# Nanobody recognition of a YchJ-like NTF2-like domain

## The target and its site

The target is a *Pseudoalteromonas* protein containing a YchJ-like middle NTF2-like domain; the sequence used may represent one domain of it.

Target sequence: MCHCGLPQPFADCCGRFVSRAIDAPDAQSLMRSRYSAFCEQAIDYLCFTCSEKALEQNPREEVAEFAQAAHFVRLHIMDYEPGDALAYVEFKAFYIIADTLHCIHERSQFIQQHHQWKYDSGQLFEAADVKLRRNDPCPCLSGNKFKKCCMS

The site spans helices, strands and adjoining loops. One helix presents the acidic Glu61, Glu62 and Glu65, followed by Phe66 and Ala69. The strands contribute Phe72, Phe91, Tyr95, Ile97 and Ile104, which with the helical Phe38 offer a largely hydrophobic surface. The binder is a nanobody of 121 residues, numbered sequentially rather than by an antibody scheme.

Starting nanobody: QVQLVESGGGLVQAGGSLRLSCAASGFTDYIVLTHWYRQAPGKEREWVAAIFSLTGKTHYADSVKGRFTISRDNAKNTVYLQMNSLKPEDTAVYYCNVKVRPGLMQQEDYWGQGTQVTVSA

Folding the sequences together gives this model.
Amino acid sequence: MCHCGLPQPFADCCGRFVSRAIDAPDAQSLMRSRYSAFCEQAIDYLCFTCSEKALEQNPREEVAEFAQAAHFVRLHIMDYEPGDALAYVEFKAFYIIADTLHCIHERSQFIQQHHQWKYDSGQLFEAADVKLRRNDPCPCLSGNKFKKCCMS
Amino acid sequence: QVQLVESGGGLVQAGGSLRLSCAASGFTDYIVLTHWYRQAPGKEREWVAAIFSLTGKTHYADSVKGRFTISRDNAKNTVYLQMNSLKPEDTAVYYCNVKVRPGLMQQEDYWGQGTQVTVSA
Repeated sequence: MCHCGLPQPFADCCGRFVSRAIDAPDAQSLMRSRYSAFCEQAIDYLCFTCSEKALEQNPREEVAEFAQAAHFVRLHIMDYEPGDALAYVEFKAFYIIADTLHCIHERSQFIQQHHQWKYDSGQLFEAADVKLRRNDPCPCLSGNKFKKCCMS
Repeated sequence: QVQLVESGGGLVQAGGSLRLSCAASGFTDYIVLTHWYRQAPGKEREWVAAIFSLTGKTHYADSVKGRFTISRDNAKNTVYLQMNSLKPEDTAVYYCNVKVRPGLMQQEDYWGQGTQVTVSA
């Protein structure tokens, strides 16, 4: 299963885009591949898939620090508004730091530059943190307890 | 409610030392890094130093390298700026700034109210 939640292995799914073997064909594929890039700490891909505006606002070293600190466990695509030049993807991305589950709820705008989809900006929605206990079901939805799964 | 509170400023003679503190509270988003900035009267705010939260990696402006040290106490959620060999040119209001990431590629800055440092000849 790919990091992004699709049933194919990473190499046959987002790995094709993260390796830059082929371009993501639409904004939803780009969003899934960028999530997978955070999981893989593929910082070059994250920078490559930003618009000039987004790149300027997100220095590489700061993105790398966050990707290293955050243990991403799940992506949920809530809505997708396709378009030719402009598209939107609304998602929840879940990550763990220490024993706290964080949720990013964002509606991201994607644009095309030179026939490639790029992340441009995002609108944030409120999301609550959750304190995880050792015996809680793991938030990655593996069916295991947190202590036997994402805790380590 | 998020707060940044600077302390430790004051009047000191040239060649002296001060330690500034920046205490952060109420943050639920991950703090990626903390900066110190300073602003002398009639001048633009200038960057002084930074420390990354996870790695502890530090960066300094050329004007303060070797004299200032930034550090972090994770237990107190506090960042320090140790200022040694102070010069009259270091006179400024010193501001703490934190960068957080509420989104994957969305960041926000928070600023303290500042603490005055005055270095007399």

Initially, CDR1 and CDR2 lie along the acidic helix, while CDR3 reaches toward the target's aromatic residues. Each step modifies the best design so far, called the parent sequence, and is compared with it. All structures and binding effects described here, however plausible, are computed and not measured.

## CDR1 and the CDR3 tip

The first step, Thr28Arg/Tyr30Pro/Leu33Pro/Lys99Asp, is predicted to be strongly deleterious. In the parent sequence, Tyr30 hydrogen-bonds to the target's Glu65, while Leu33 and Lys99 meet its Glu62, the lysine through a salt bridge. The variant cannot be placed reliably. An aspartate facing a glutamate could be repulsive, and two prolines could distort CDR1, but their effects cannot be separated.

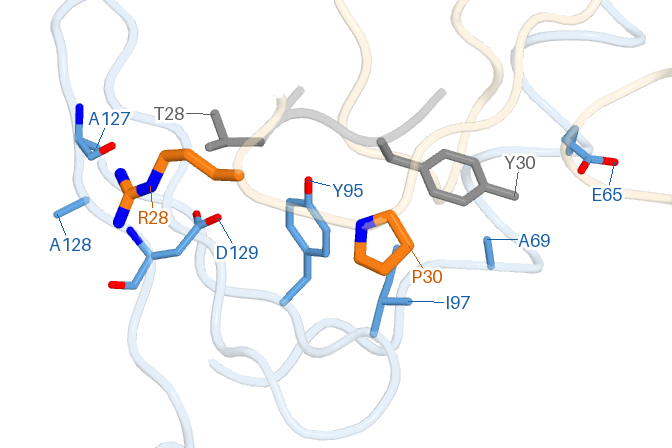
Tyr30Pro and Thr28Arg overlaid on the parent pose near the target's Glu65, Ile97 and Asp129, with old side chains gray, new ones orange and target residues blue. These views use one predicted model apiece and draw its polar contacts as dashes; a bond that most other predictions lack is treated as absent in the text.

Lys99Gln/Gly103Tyr/Leu104Pro/Met105Gln is predicted to bind far more weakly. The binder's Leu104 normally sits in a pocket formed by the target's Phe38, Phe72, Phe91 and Ile104, and its Met105 lies against the target's Phe38, Val63 and Tyr119. No dependable complex emerges. Proline lacks leucine's reach and glutamine is more polar than methionine, so poorer hydrophobic burial is a reasonable explanation.

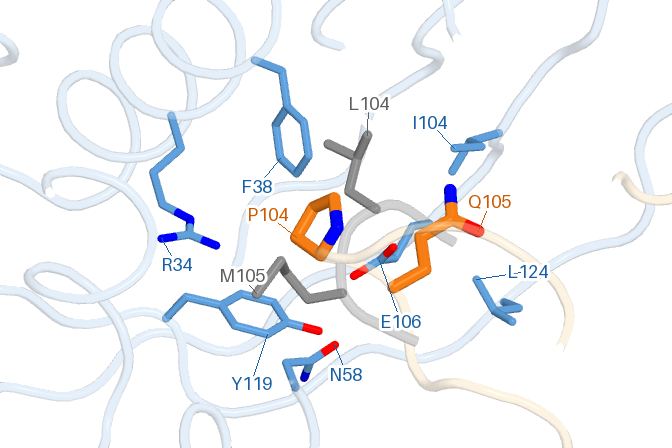
Leu104Pro and Met105Gln superimposed on the parent pose beside the target's Phe38, Ile104 and Tyr119.

Ser53Gly/Arg101Lys/Gly103Val/Leu104Phe also ranks much lower, with an uncertain binding geometry. The binder's Gly103 originally only grazes the target's Phe66, Ile104, Glu106 and Leu124. A branched valine there, next to a bulky phenylalanine, may crowd the CDR3 tip, although the other two substitutions could contribute.

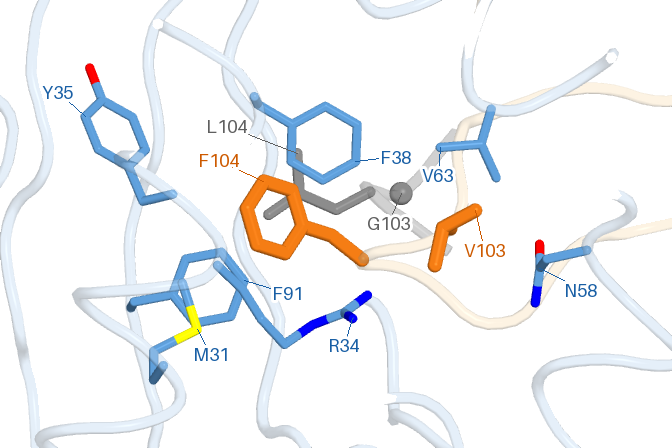
Leu104Phe and Gly103Val near the target's Phe38, Val63 and Phe91.

## The acidic helix and its surroundings

Thr55Ser, in CDR2, is predicted to be beneficial. Threonine already hydrogen-bonds to the target's Glu65; serine keeps that interaction and adds a backbone hydrogen bond to the same residue. Removing the methyl group plausibly lets the loop settle more closely around the carboxylate while preserving the hydroxyl. This variant becomes the parent sequence.

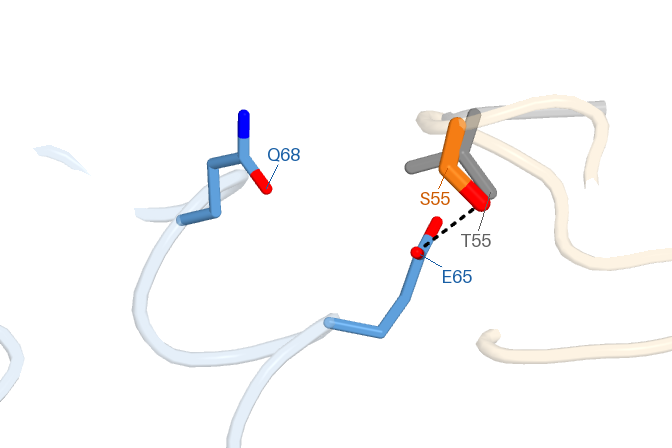
Thr55Ser beside the target's Glu65 and Gln68.

For Arg101Gln, the predicted effect is neutral. Glutamine loses arginine's hydrogen bond to the target's Asn58 but still rests against its Phe66. Neither that bond nor the positive charge therefore seems essential. The substitution is not retained at this step.

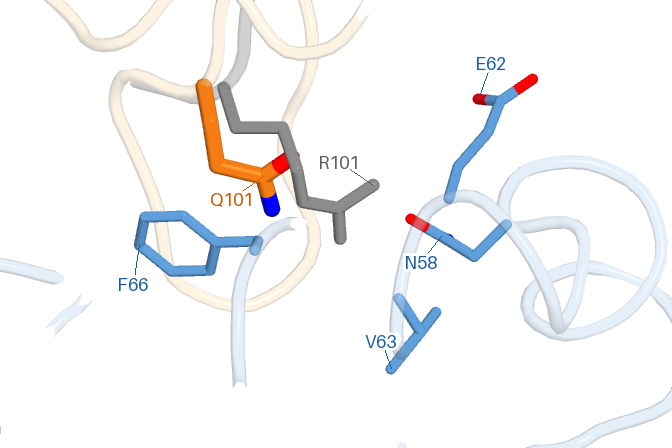
Arg101Gln among the target's Asn58, Glu62 and Phe66.

Leu33Phe/Phe52Ser/Gly103Thr/Leu104Ile is predicted to diminish binding sharply, and the nanobody shifts on the target. Phe52 had covered the target's Glu61, Glu62 and Glu65, whereas serine offers only a hydrogen bond to Glu65. The new isoleucine at binder position 104 touches the target's Tyr35, Phe66, Phe72 and Tyr95, giving up Phe38, Phe91 and Ile104. Fresh contacts form, including a hydrogen bond from Thr103 to the target's Glu106, but apparently do not compensate for the original fit.

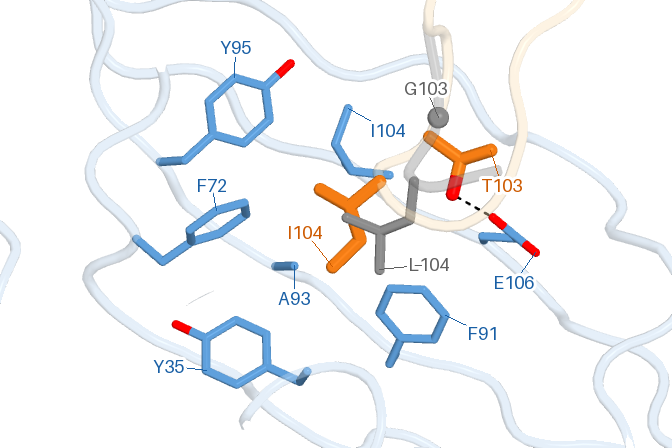
Leu104Ile and Gly103Thr with the target's Phe72, Phe91, Tyr95 and Glu106.

With Ser53Gly/Arg101Lys, the predicted effect is negative. Gly53 preserves the backbone hydrogen bond to the target's Glu65, and Lys101 keeps contact with its Phe66 while losing Asn58. Since glutamine lost the same bond without penalty, the contacts do not explain the decline. Greater CDR2 flexibility or a poorer fit of lysine could be responsible.

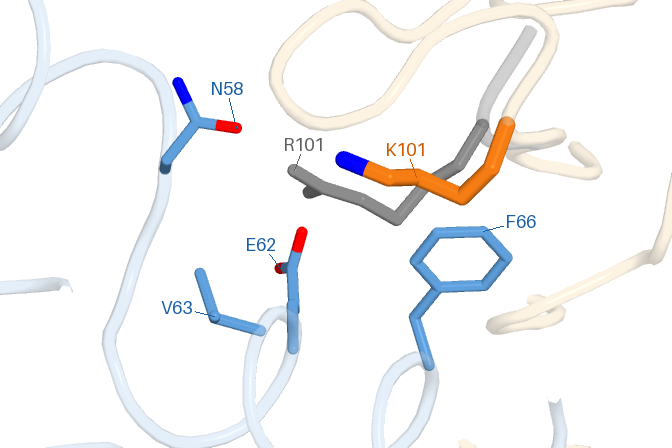
Arg101Lys near the target's Asn58, Val63 and Phe66.

Val32Ile is predicted to be neutral. The larger CDR1 side chain retains the target's Glu62 and Glu65 and extends to Phe66, while the binder's Gln106 gains a hydrogen bond to the target's Glu106. These additions bring no evident advantage, and valine stays.

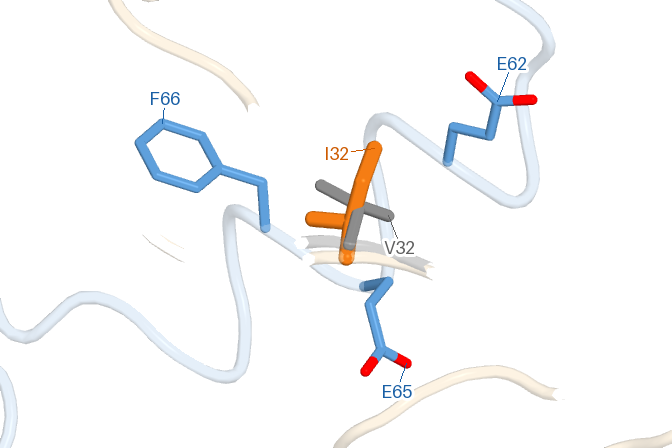
Val32Ile against the target's Glu62, Glu65 and Phe66.

Thr28Ser ranks about level with the parent sequence. Threonine only skims the target's His102 and Asp129, and serine makes a backbone hydrogen bond to His102. This peripheral position seems indifferent to the exchange, which is not carried forward.

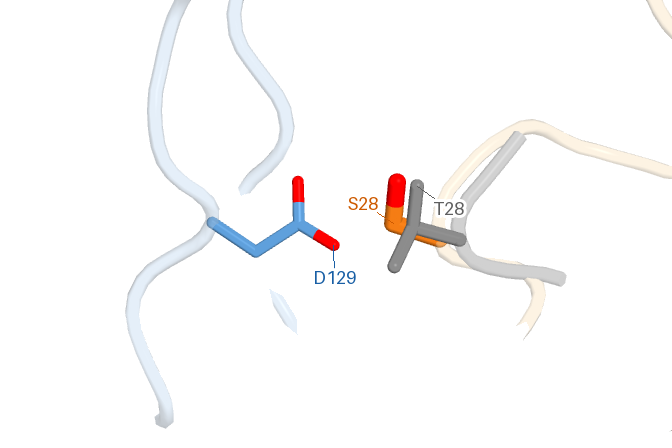
Thr28Ser near the target's Asp129.

## The hydrophobic pocket and flanking contacts

Thr28Ile/Tyr30Arg/Phe52Leu/Leu104Gly is predicted to bind much more weakly, and its position on the target is unresolved. Glycine removes the side chain that occupied the pocket beside the target's Phe38 and Phe91. The binder also loses the rings of Tyr30 and Phe52 from the acidic helix, so several parts of the interface may suffer together.

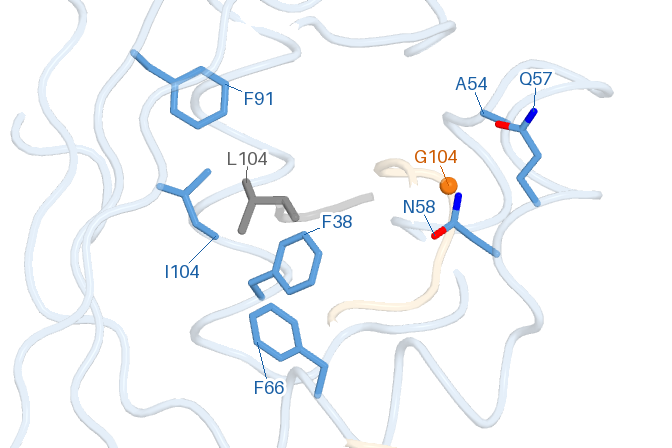
Leu104Gly laid onto the parent pose among the target's Phe38, Phe91 and Ile104.

The predicted effect of Leu54Lys/Lys99Tyr/Gly103Phe/Met105Asn is strongly negative. In the parent sequence, Leu54 touches the target's Gln68 and Ala69, Lys99 pairs with its Glu62, and Met105 combines hydrophobic contacts with a backbone hydrogen bond to its Asn58. The variant has no trustworthy placement. Short, polar asparagine is probably a poor replacement for methionine, and phenylalanine may not fit where glycine stood.

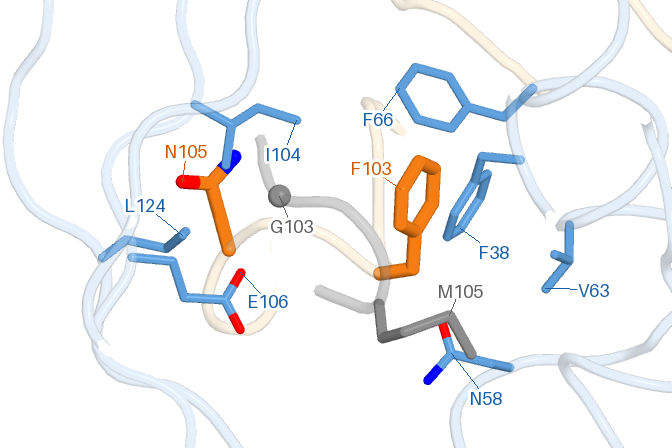
Met105Asn and Gly103Phe overlaid on the parent pose near the target's Phe38, Asn58 and Leu124.

Tyr30Gly/Phe52Leu/Leu104Ser/Gln106Asn ranks far lower, again without a well-defined complex. Serine would put a small polar group in the hydrophobic pocket, and asparagine may be too short to reproduce the hydrogen bond between the binder's Gln106 and the target's Tyr119. The simultaneous loss of two aromatic side chains prevents a firmer attribution.

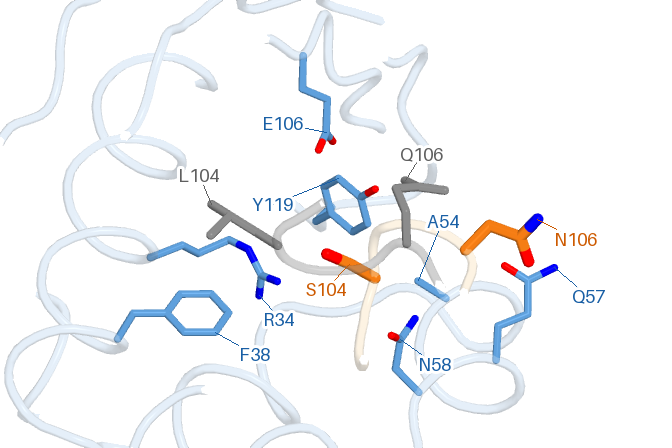
Leu104Ser and Gln106Asn superimposed on the parent pose beside the target's Phe38, Glu106 and Tyr119.

## The rim of the site

Asp29Lys/Leu54Phe/Lys57Arg/Pro102Val is predicted to boost binding. Asp29 had no stable partner, whereas Lys29 forms a salt bridge with the target's Asp129. The other substitutions preserve existing contacts with the target: Phe54 with Glu65, Gln68 and Ala69, Arg57 with Glu61, and Val102 with Leu124. Meanwhile, the target's Glu62 loses its contact with Val32 and its salt bridge with Lys99. The new charge pair is an attractive explanation for the gain, but it is not tested alone. All four substitutions enter the parent sequence.

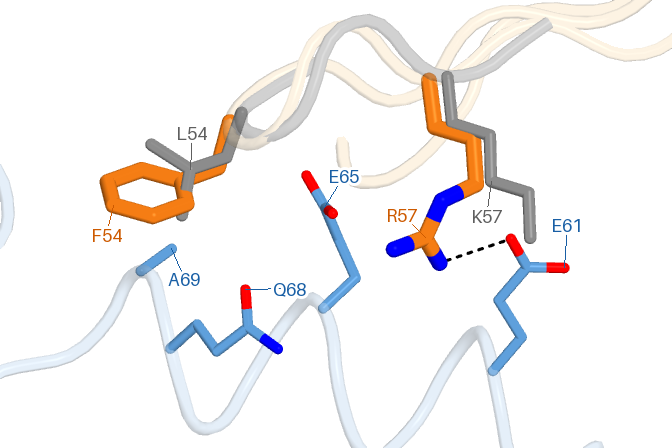
Leu54Phe and Lys57Arg along the target's Glu61, Glu65, Gln68 and Ala69.

On this background, Val32Ile is again predicted to be neutral. Valine now touches only the target's Glu65; isoleucine adds Glu62 and Phe66, and the binder's Lys99 recovers its salt bridge to Glu62. Even that recovery leaves the ranking essentially unchanged, suggesting that this bridge matters little here. Valine is kept.

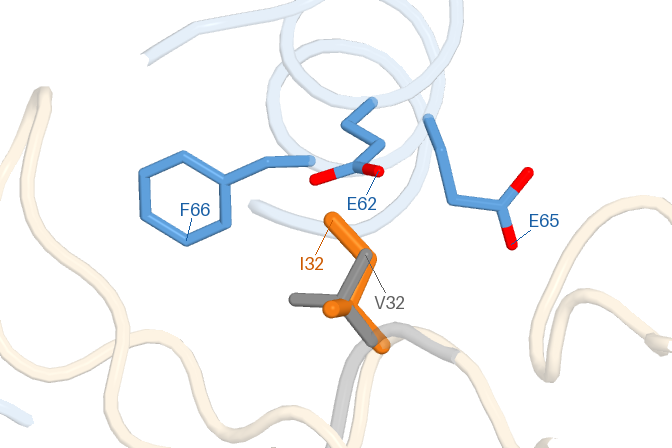
Val32Ile beside the target's Glu62, Glu65 and Phe66.

Tyr30Pro/Arg101Gln is predicted to bind more tightly and becomes the parent sequence. Tyrosine lay against the target's Ala69 and Ile97, while proline meets its Tyr95 and Ile97. The binder's Phe54 leaves the target's Gln68 and gains side-chain contact with Glu65 and Ile97. Gln101 keeps the target's Phe66 but gives up hydrogen bonds to Asn58 and the Glu62 backbone, and the binder's Gln107 also loses a bond to Glu62.

Because Arg101Gln was neutral earlier, proline is the likelier source of the gain, perhaps by stiffening CDR1 and making room for Phe54. The background has changed, however, so this remains an inference. Tyr30Pro also appeared in the first step, which shows how a poorly ranked combination can contain a usable substitution.

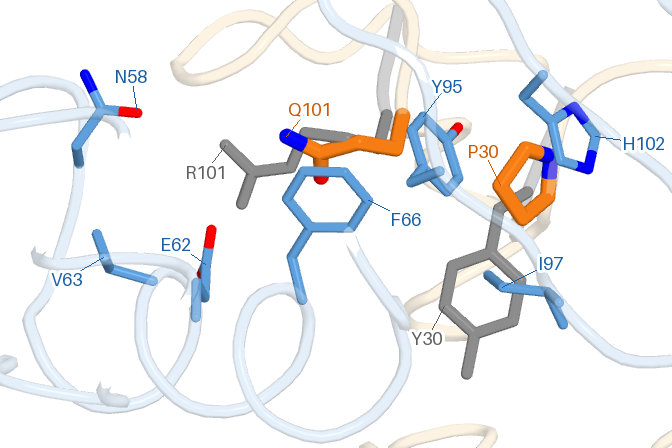
Tyr30Pro and Arg101Gln with the target's Asn58, Phe66, Tyr95 and Ile97.

## The strand face and adjoining helix

Pro30Gly/Phe54Leu/Ser55Phe/Leu104Pro is predicted to be highly deleterious, with no reliable docking arrangement. It shrinks both binder residues that cover the target's Ile97, removes the hydroxyl directed at its Glu65, and replaces the leucine in the pocket. Any of these losses could contribute.

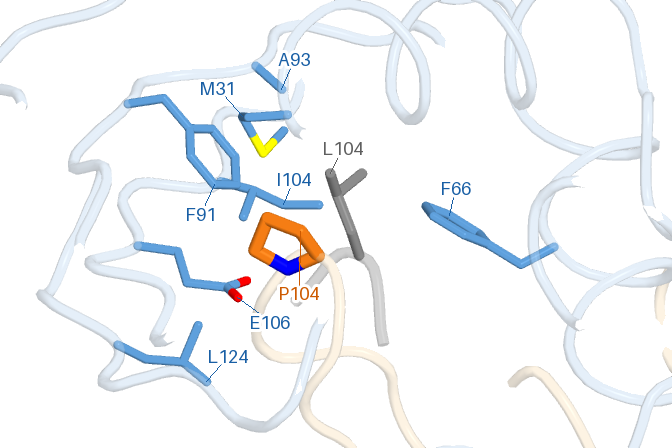
Leu104Pro laid onto the parent pose near the target's Phe66, Phe91 and Ile104.

Pro30Leu/Leu33Glu/Phe52Tyr/Gly103Gln is predicted to diminish binding greatly, and the resulting geometry is uncertain. Leu33 rests against the target's Glu62, so a glutamate there would bring like charges together. Glutamine also adds bulk at binder position 103, close to the target's Glu106 and Leu124. Both explanations are plausible, but neither is isolated.

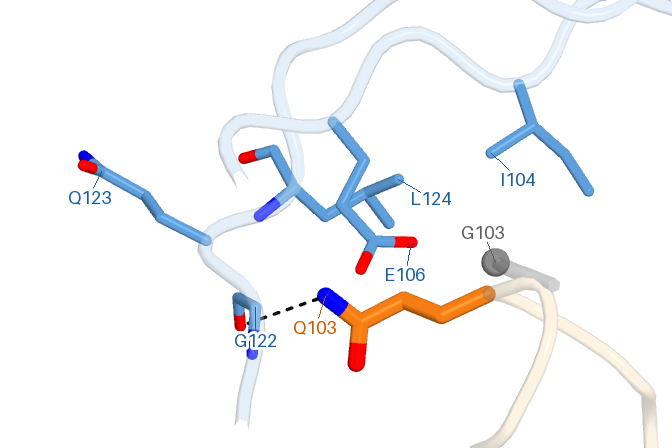
Gly103Gln beside the target's Ile104, Glu106 and Leu124.

Phe54Gly/Leu104Met ranks lower than the parent sequence. Methionine retains leucine's pocket contacts and makes a backbone hydrogen bond to the target's Glu106. Glycine, by contrast, abandons the target's Ala69 and Ile97 and scarcely reaches Glu65, and the backbone hydrogen bonds from binder positions 53 and 54 to Glu65 disappear. Although Pro30 gains contact with the target's His102, the pattern points to a loosened CDR2 as the probable cost.

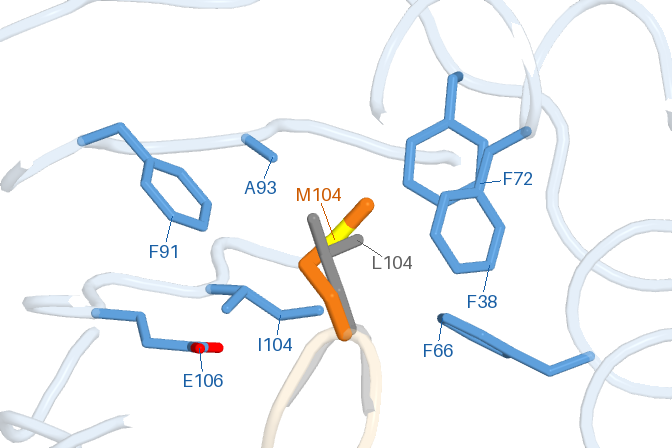
Leu104Met among the target's Phe38, Phe72, Phe91 and Glu106.

## The interface as a whole

The best design carries Asp29Lys/Tyr30Pro/Leu54Phe/Thr55Ser/Lys57Arg/Arg101Gln/Pro102Val. It ranks far higher than the starting nanobody, and its interface is predicted with confidence.

Final nanobody: QVQLVESGGGLVQAGGSLRLSCAASGFTKPIVLTHWYRQAPGKEREWVAAIFSFSGRTHYADSVKGRFTISRDNAKNTVYLQMNSLKPEDTAVYYCNVKVQVGLMQQEDYWGQGTQVTVSA

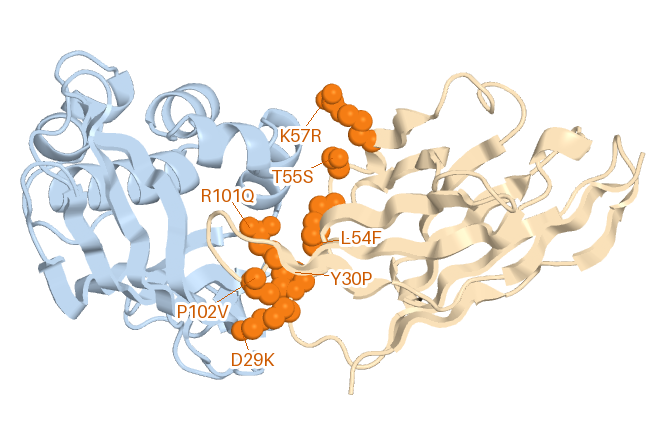
The final complex, with the target pale blue, the binder pale orange and side chains that differ from the start shown as orange spheres.

The predictions favor a binder that fills the hydrophobic pocket while gripping the acidic helix. In CDR3, Leu104 occupies the space among the target's Phe38, Phe72, Phe91 and Ile104, with Met105 alongside and Gln106 bonding to the target's Glu106 and Tyr119. Gln101 and Val102 cover the target's Phe66 and Leu124, respectively.

On the helix, the favored arrangement surrounds the target's Glu65 with the backbone of binder residues 53 to 55 and the small hydroxyl side chain of Ser55. Aromatic Phe52 and Phe54 flank these bonds, and Arg57 and His59 engage the target's Glu61. In CDR1, a compact Pro30 suits the target's Tyr95 and Ile97, and a positive side chain at position 29 complements its Asp129.

The predictions argue against acidic residues at binder positions 33 and 99, larger residues in place of Gly103, glycine at 54, polar residues at 105, and small, polar or proline residues at 104. These cautions come from combined substitutions and are correspondingly tentative. Extra contacts at positions 28 and 32 bring no predicted benefit, so preserving the fit of the pocket and the bonds around the target's Glu65 appears to matter more than simply adding contacts.